Q: What chemical problem does this site pose?

A: The target, a 4'-phosphopantetheinyl transferase domain-containing protein from Nocardia, mixes greasy patches with charged side chains. A binder has to cover the former without burying the latter unpaired. Structures and outcomes here are all model predictions, so experiments might find different effects on binding.

Q: The target sequence is: MIGGTALRRRIGSDEVELWWVRLTGAHSAEDRRVLSAGEFVRSTRFDTAEFTADFIRTRAALRRVLSAYTGSLPEDLVFATGRHGKPELADSATAFNLTHTHGLAVVAVAGSGSIGVDVESVDTDFDLDGLAPRVLTAREAARVGTDRRRFLHHWVAKESYLKWLGSGLTVSPDAIELRADPRGRAIIAAVDGELPTAYVQHFGLNSWHAGAFVGDHPEPRFTLRPAESVCVAANLRRRTSGVQA

The starting minibinder is: MFYAYARSDLRMIFKIFLYTFNKVPAEEFLKLLEKVKERYSDSKFFIDFFDILKELKEKSPEKSEELKELRRDYW

Modelled complex:
């Protein structure tokens, strides 16, 4: 680390930082300016102005958050994709994962390794009977019964695991199972024993969303902050301020 | 591109169909799709979404631009 803390945000090997964005209202011109050309093109493909604004705000927040850890300008960040399409930073070991649903996005950051994060709204009425057989094992279905909140608890854990694994759509949620280890810690393990075991941490941002995180550390320390509070490299944040008294 | 910021129920339903897209025969997939579609039959938005899934399954669509975008949005 050169020049101390002002240039790069530090994150320890046992730390995970979760950055949340409320997706309400319009995006700003400043948000648009930090997107890549490809992201701008993507923004033109959404069906509604609301989804367009949500996308732009989400991508801008992602870039600003990651800028704090890498020291690069938000607009200069380069994303690559893994074998199954998982986005990663091209030039940094900083690990991240993005999740979003109606009204909310979350960026998870760890210093290295692989991570997955997922959130879903708990107030949505959904077809539990239709979905559960395609997601849950028999043991999980017995625990969940007809409780939609318990279903979502399993769903976000499994989605976070699959994102951590980086497998994309090639591994189904019913191939893995949410369990407890001997100390009562939440884990996901393969039904048939071929996939790795990982620790799961559930989190709550508010009473309206369920969330989960999977990473390499069994008991990470979490920090949960609004994404707009992240500190971008000082010399670049003030580029457009002009007038002085 | 549409479902990424939709309600959780729509997002979950779509992801589950994507997970199963290549695992089940078209006949079984379309039966399950129609059963779920009945629950949401009063939503034009949702019906349009299911029609996209149906078309993709019927056309053997591994290279369609719509499927590529949906897979990217999974992440």
């Amino acid at each position: 680390m050169i020049g101390g803390t002002a240039l790069r945000r530090r994150i320890g090997s046992d730390e995970v930082e979760l950055w949340w964005v409320r997706l309400t209202g319009a995006h700003s011109a400043e948000d648009r300016r930090v997107l890549s050309a490809g992201e701008f093109v993507r923004s033109t493909r959404f069906d509604t102005a609301e989804f367009t604004a949500d996308f732009i705000r989400t991508r801008a927040a992602l870039r600003r958050v990651l800028s704090a850890y890498t020291g690069s300008l938000p607009e200069d960040l380069v994303f690559a994709t893994g074998r199954h399409g998982k986005p990663e930073l091209a030039d940094s070991a900083t690990a991240f994962n993005l999740t979003h649903t109606h009204g909310l996005a979350v960026v998870a950051v760890a210093g290295s390794g692989s991570i997955g994060v997922d959130v879903e709204s708990v107030d949505t009425d959904f077809d539990l009977d239709g979905l559960a057989p395609r997601v849950l094992t028999a043991r999980e279905a017995a625990r969940v019964g007809t409780d939609r909140r318990r279903f979502l608890h399993h769903w976000v854990a499994k989605e976070s695991y699959l994102k951590w694994l980086g497998s994309g759509l090639t591994v189904s949620p019913d191939a893995i199972e949410l369990r407890a280890d001997p100390r009562g810690r939440a884990i996901i393990a393969a039904v048939d024993g071929e996939l790795p075991t990982a620790y799961v941490q559930h989190f709550g941002l508010n009473s309206w969303h369920a969330g989960a995180f999977v990473g390499d550390h069994p008991e990470p320390r979490f920090t949960l902050r609004p994404a707009e509070s992240v500190c971008v490299a000082a010399n670049l944040r003030r580029r457009t301020s002009g007038v002085q008294a | 591109m549409f479902y990424a910021y939709a309600r959780s129920d729509l997002r979950m339903i779509f992801k589950i169909f994507l997970y199963t897209f290549n695992k089940v025969p078209a006949e079984e997939f379309l039966k399950l799709l129609e059963k779920v579609k009945e629950r949401y039959s009063d939503s034009k938005f949702f019906i349009d979404f299911f029609d996209i899934l149906k078309e993709l399954k019927e056309k053997s669509p591994e290279k369609s631009e719509e499927l590529k975008e949906l897979r990217r949005d999974y992440w």

How do they meet?

A: The binder's first helix lies along target L131, W155 and L169, and both ends of its chain also touch the target. Each mutant is compared with the working design, the best so far, and edits always name binder residues.

Q: What does F17N do?

A: It scores below the working design. Binder F17 has no steady target contact, and asparagine only grazes target R134. The ring may instead support the binder's own fold.

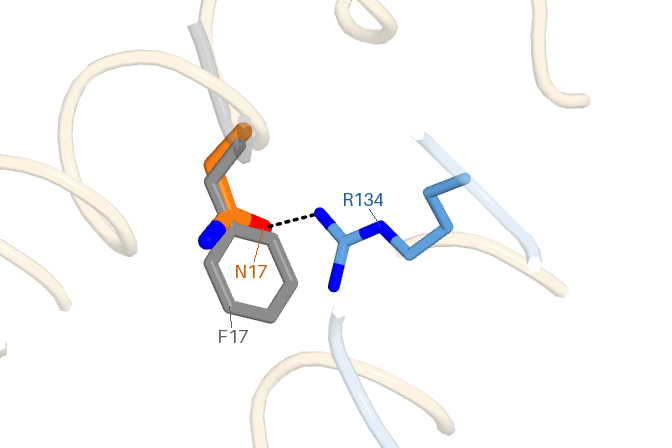
F17N beside target R134, with the old side chain gray, the new one orange and target residues blue. Only one of the repeated predictions is pictured each time, with dashes for its possible hydrogen bonds; only those that persist from model to model count as bonds in the text.

Q: And R11W+I13R+Y19H?

A: This mutant scores far below, and its placement is uncertain. The original residues supply a salt bridge to target E120, packing on L131 and a hydrogen bond to E159, respectively. Any of the edits could be responsible.

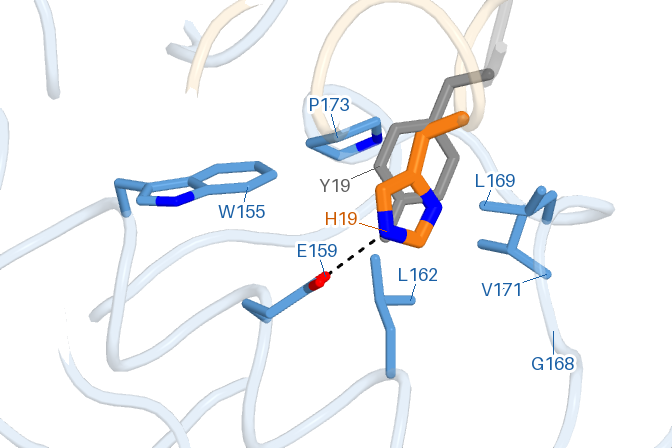
Y19H with target W155, E159, L162 and L169.

Q: How does L18F+Y19M fare?

A: Below the working design. Position 18 touches target L169 either way. Methionine keeps the tyrosine's packing on target L162, L169 and P173 but has no hydroxyl for E159, a plausible cost.

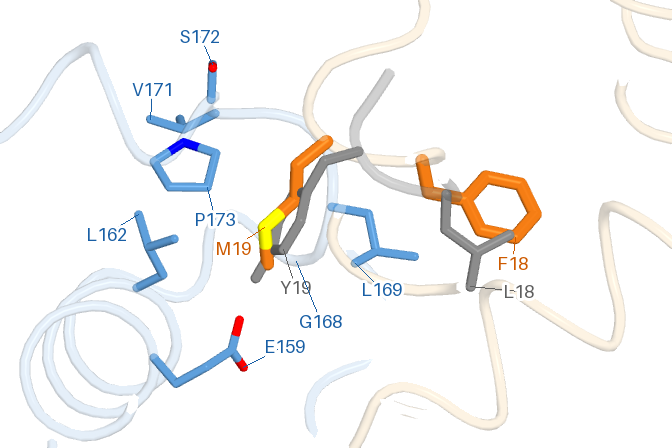
Y19M and L18F near target E159, L162, L169 and P173.

Q: What about F17Q?

A: It also scores below, although glutamine gains a hydrogen bond to target R134. Both amides fall short here, suggesting that hydrophobic bulk matters more than an exposed polar contact.

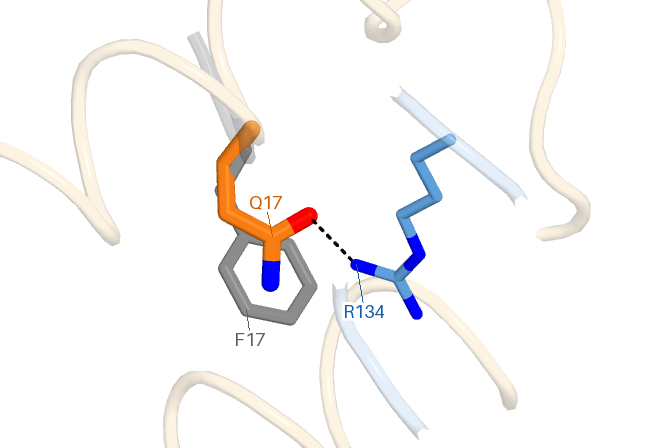
F17Q beside target R134.

Q: What happens with R11A+I16W?

A: The score falls far below. Alanine gives up arginine's bonds to target H100, T101 and E120. Tryptophan still touches target L131 and R134 but loses V135 and W155, perhaps because it is too large for isoleucine's niche.

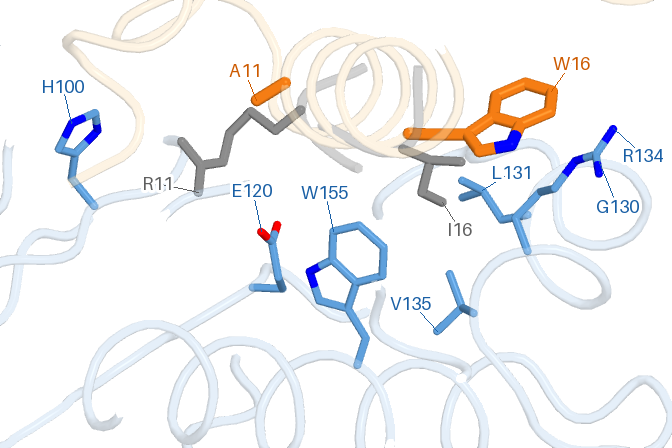
I16W and R11A with target E120, L131, V135 and W155.

Q: And S8L+F17N?

A: The pair scores below. Leucine trades serine's hydrogen bonds to target T101, E120 and S121 for packing on E120 and T124. F17N, again just brushing target R134, is unfavorable alone, so leucine's effect is unclear.

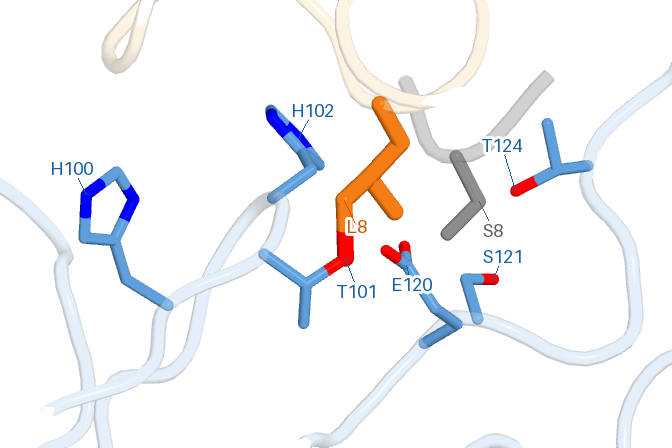
S8L near target T101, E120, S121 and T124.

Q: How about S8L+F17E+T20E?

A: Far below, with no reliable pose from which to read new contacts. Binder T20 originally sits at the edge of target R134, but offering that arginine nearby acids brings no benefit in this combination.

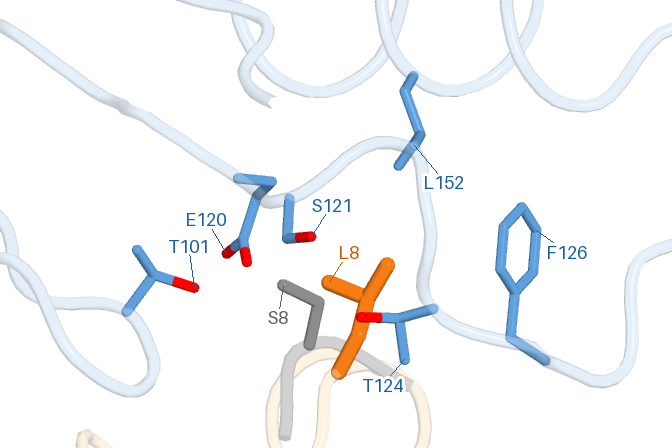
S8L with target T101, E120 and F126.

Q: Where does Y19W+E69Q+W75T land?

A: It lands far below. Tryptophan at 19 retains hydrophobic packing but lacks the hydrogen bond to target E159, and glutamine loses a salt bridge to target R45. Threonine barely reaches the pocket that binder W75 fills, between target H84–P87 and K163–G168. These losses cannot be separated.

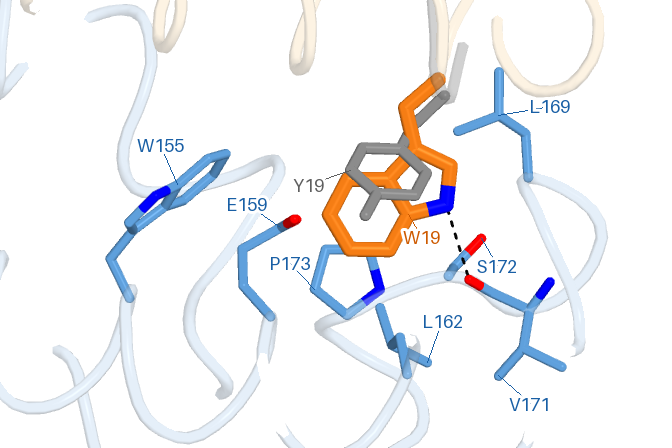
Y19W among target W155, E159, L162 and P173.

Q: And S8F+I16T+R71N?

A: This too scores far below. Phenylalanine rests on target E120 and T124 without serine's hydrogen bonds, threonine loses target V135, and asparagine mostly withdraws from target L169. Thinner cover over the hydrophobic patches may contribute.

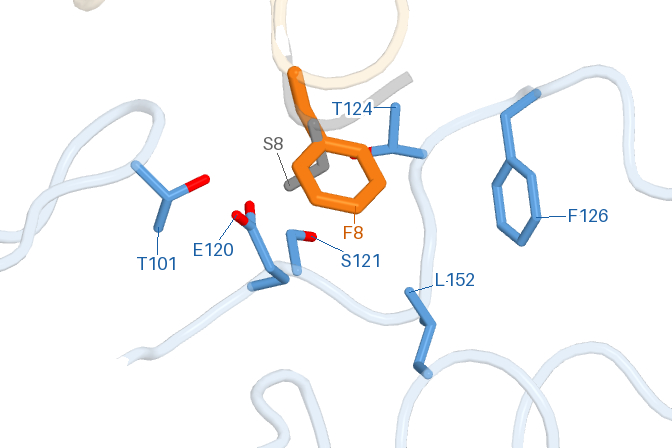
S8F near target T101, E120 and T124.

Q: What does A4L+R11S+L18A give?

A: It scores level with the working design, which stays unchanged. Position 4 loses its backbone hydrogen bond to target H100, serine drops arginine's contacts, and alanine still touches target L169. New contacts from binder Y3, A6 and R7 to target D47 and F51 may compensate. Binder R11 is evidently replaceable in some settings.

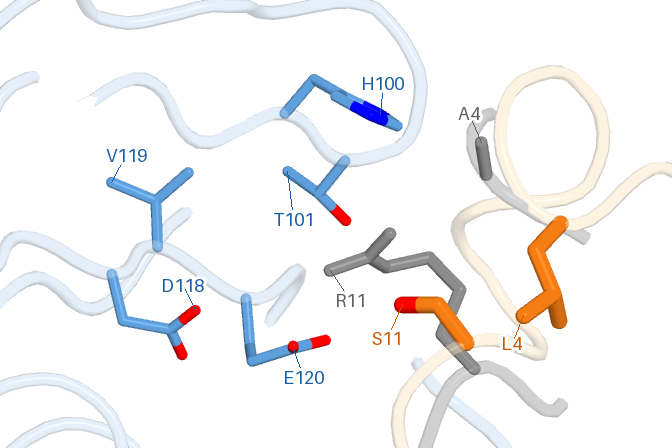
R11S and A4L near target H100, T101 and E120.

Q: What about D9R?

A: It scores above and becomes the working design. Aspartate lies against target T124 and F126, within an acidic loop. Arginine instead packs on target H102 and forms a salt bridge with D123, so complementary charge is the likely benefit.

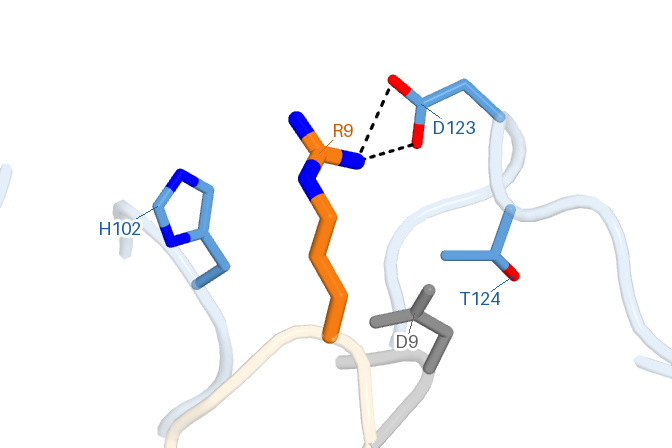
D9R with target H102, D123 and T124, the old binder laid onto the new pose.

Q: And A6I+R9Y+R72E?

A: The mutant scores far below the new working design. Isoleucine gains packing on target F51, and glutamate removes a like-charge approach to target R42. Tyrosine, however, swaps the salt bridge with target D123 for contact with F126, which may outweigh both.

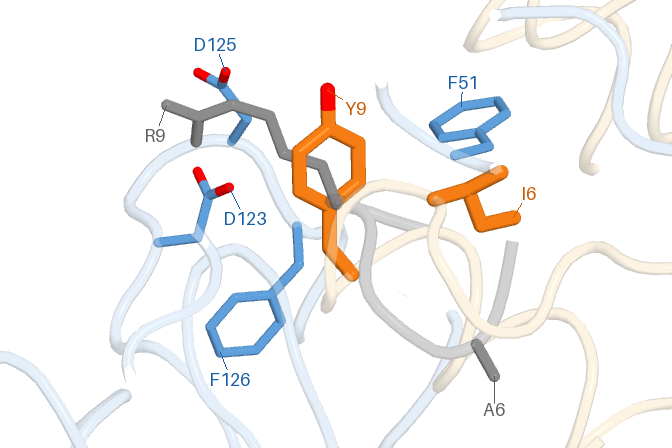
R9Y and A6I near target F51, D123 and F126, the old binder overlaid on the new pose.

Q: How does K35R+Y74L do?

A: It scores about even and is not kept. Arginine preserves lysine's salt bridge to target D127 and adds G130, while leucine keeps tyrosine's contact with target L169 but loses G168. The main interactions survive.

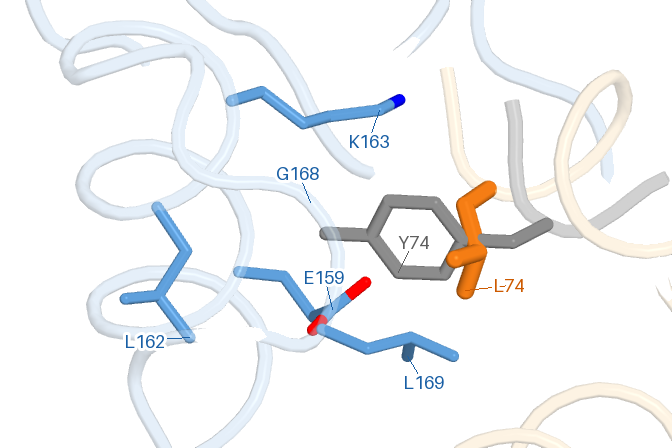
Y74L near target K163, G168 and L169.

Q: What about Y19Q+V24F+E28N?

A: Far below. Glutamine keeps the hydrogen bond to target E159 but loses tyrosine's packing on W155, L162 and L169. Phenylalanine settles against target R134, while asparagine forfeits a salt bridge to it. A hydrogen bond alone may be insufficient at 19, though the other edits cloud this.

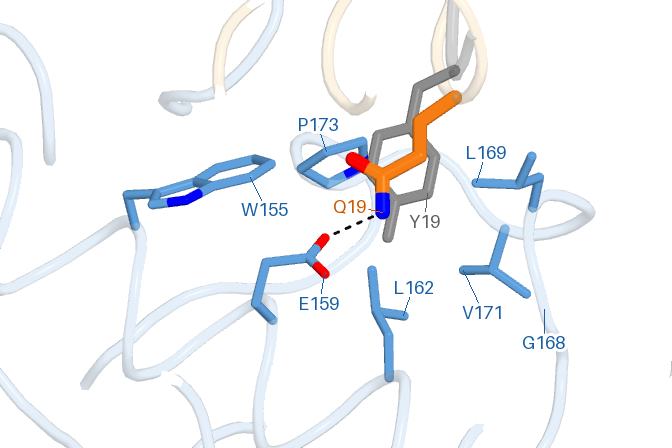
Y19Q with target W155, E159, L162 and P173.

Q: And V24L alone?

A: The score is essentially unchanged, so valine stays. Leucine packs on target R134, which valine only skims, but binder E28 loses its salt bridge to that arginine. The changes may cancel.

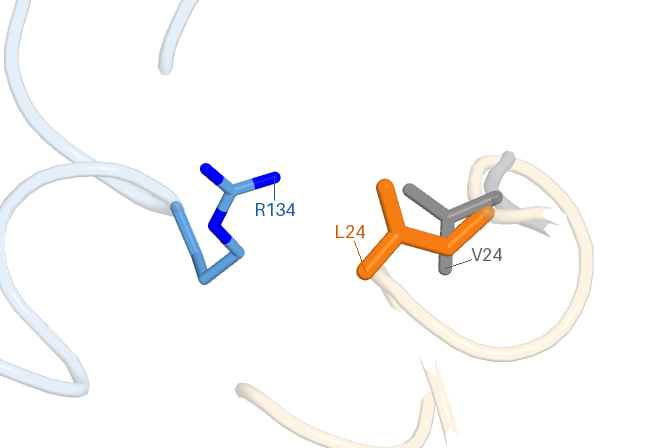
V24L beside target R134.

Q: What does K35R+R72K do?

A: It scores level and is set aside. Arginine at 35 keeps the bridge to target D127 and also touches D129 and G130, while lysine at 72 stays clear of target R42. Both edits conserve charge, which may explain the indifference.

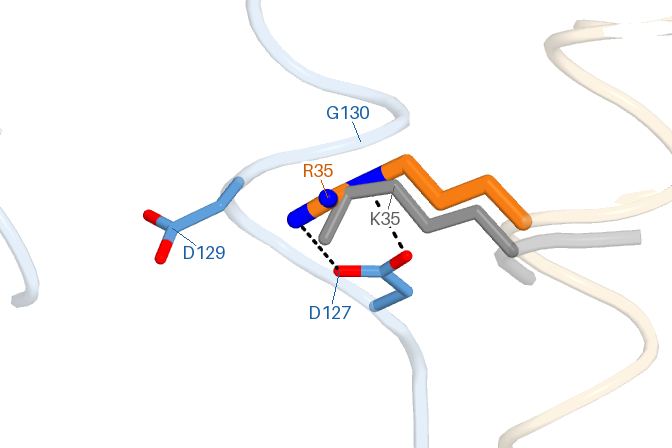
K35R with target D127, D129 and G130.

Q: How about S8P+V24L+R71H?

A: This mutant scores above, and all its edits carry forward. Serine by now only grazes target T101 and H102, whereas proline packs on F51 and H102 and may steady the start of the helix. Leucine again meets target R134, and histidine adds target G168 to the L169 contact. Since V24L alone is neutral, the other edits probably matter. The gain comes despite binder R9 losing its bridge to target D123.

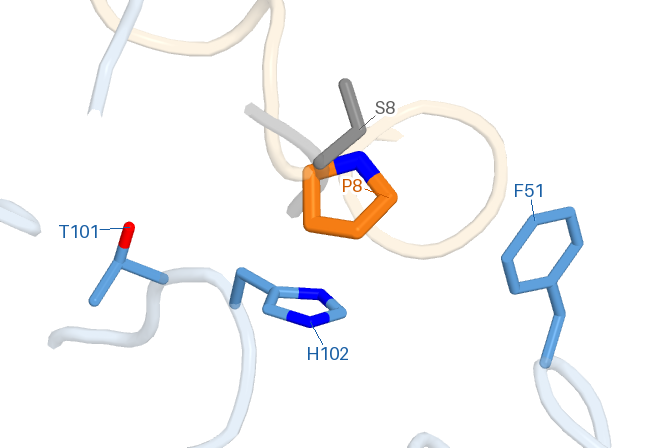
S8P near target F51, T101 and H102.

Q: And K23R+F45R?

A: It scores above that design, and both edits are kept. Position 23 exchanges contacts with target S172 and D174 for a hydrogen bond to the T170 backbone. Binder F45 has no steady contact at this stage, whereas its arginine replacement pairs with target D47. Either edit could supply the gain.

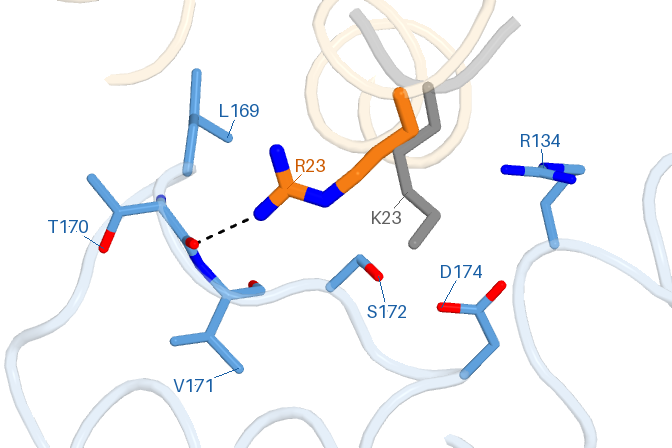
K23R near target T170, S172 and D174.

Q: Which design is best overall?

A: The one carrying S8P+D9R+K23R+V24L+F45R+R71H, which scores far above the start and has a confidently predicted interface.

Its sequence is: MFYAYARPRLRMIFKIFLYTFNRLPAEEFLKLLEKVKERYSDSKRFIDFFDILKELKEKSPEKSEELKELHRDYW

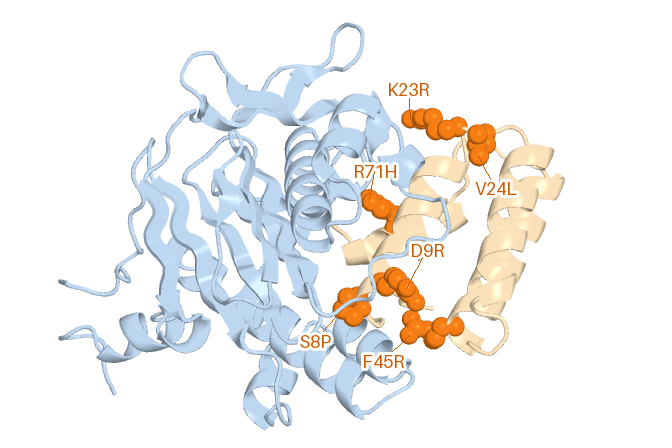
The final complex, target pale blue and binder pale orange, with side chains that differ from the start as orange spheres.

Q: What does this target want from a binder?

A: The predictions favor a helix with hydrophobic M12, I13 and I16 covering target L131, V135, L152 and W155. Binder Y19 both packs on target L162, L169 and P173 and hydrogen-bonds to E159. Every mutant replacing it scores below, though always with other edits. At the ends, binder F2 and Y5 meet the aromatic patch around target F46, and W75 fills the pocket by K86 and K163. Compact proline is accommodated at 8.

Positive side chains suit the target's acids. Binder R9, the only edit shown to help alone, ends up paired with target D125. Binder R39 meets target D125, D127 and D129, K15 meets E159, and binder R45 meets D47.

The predictions argue against amides at 17 and, less directly, against resizing I16, shrinking W75, placing bulky groups at 8 or removing the positive charge at 9.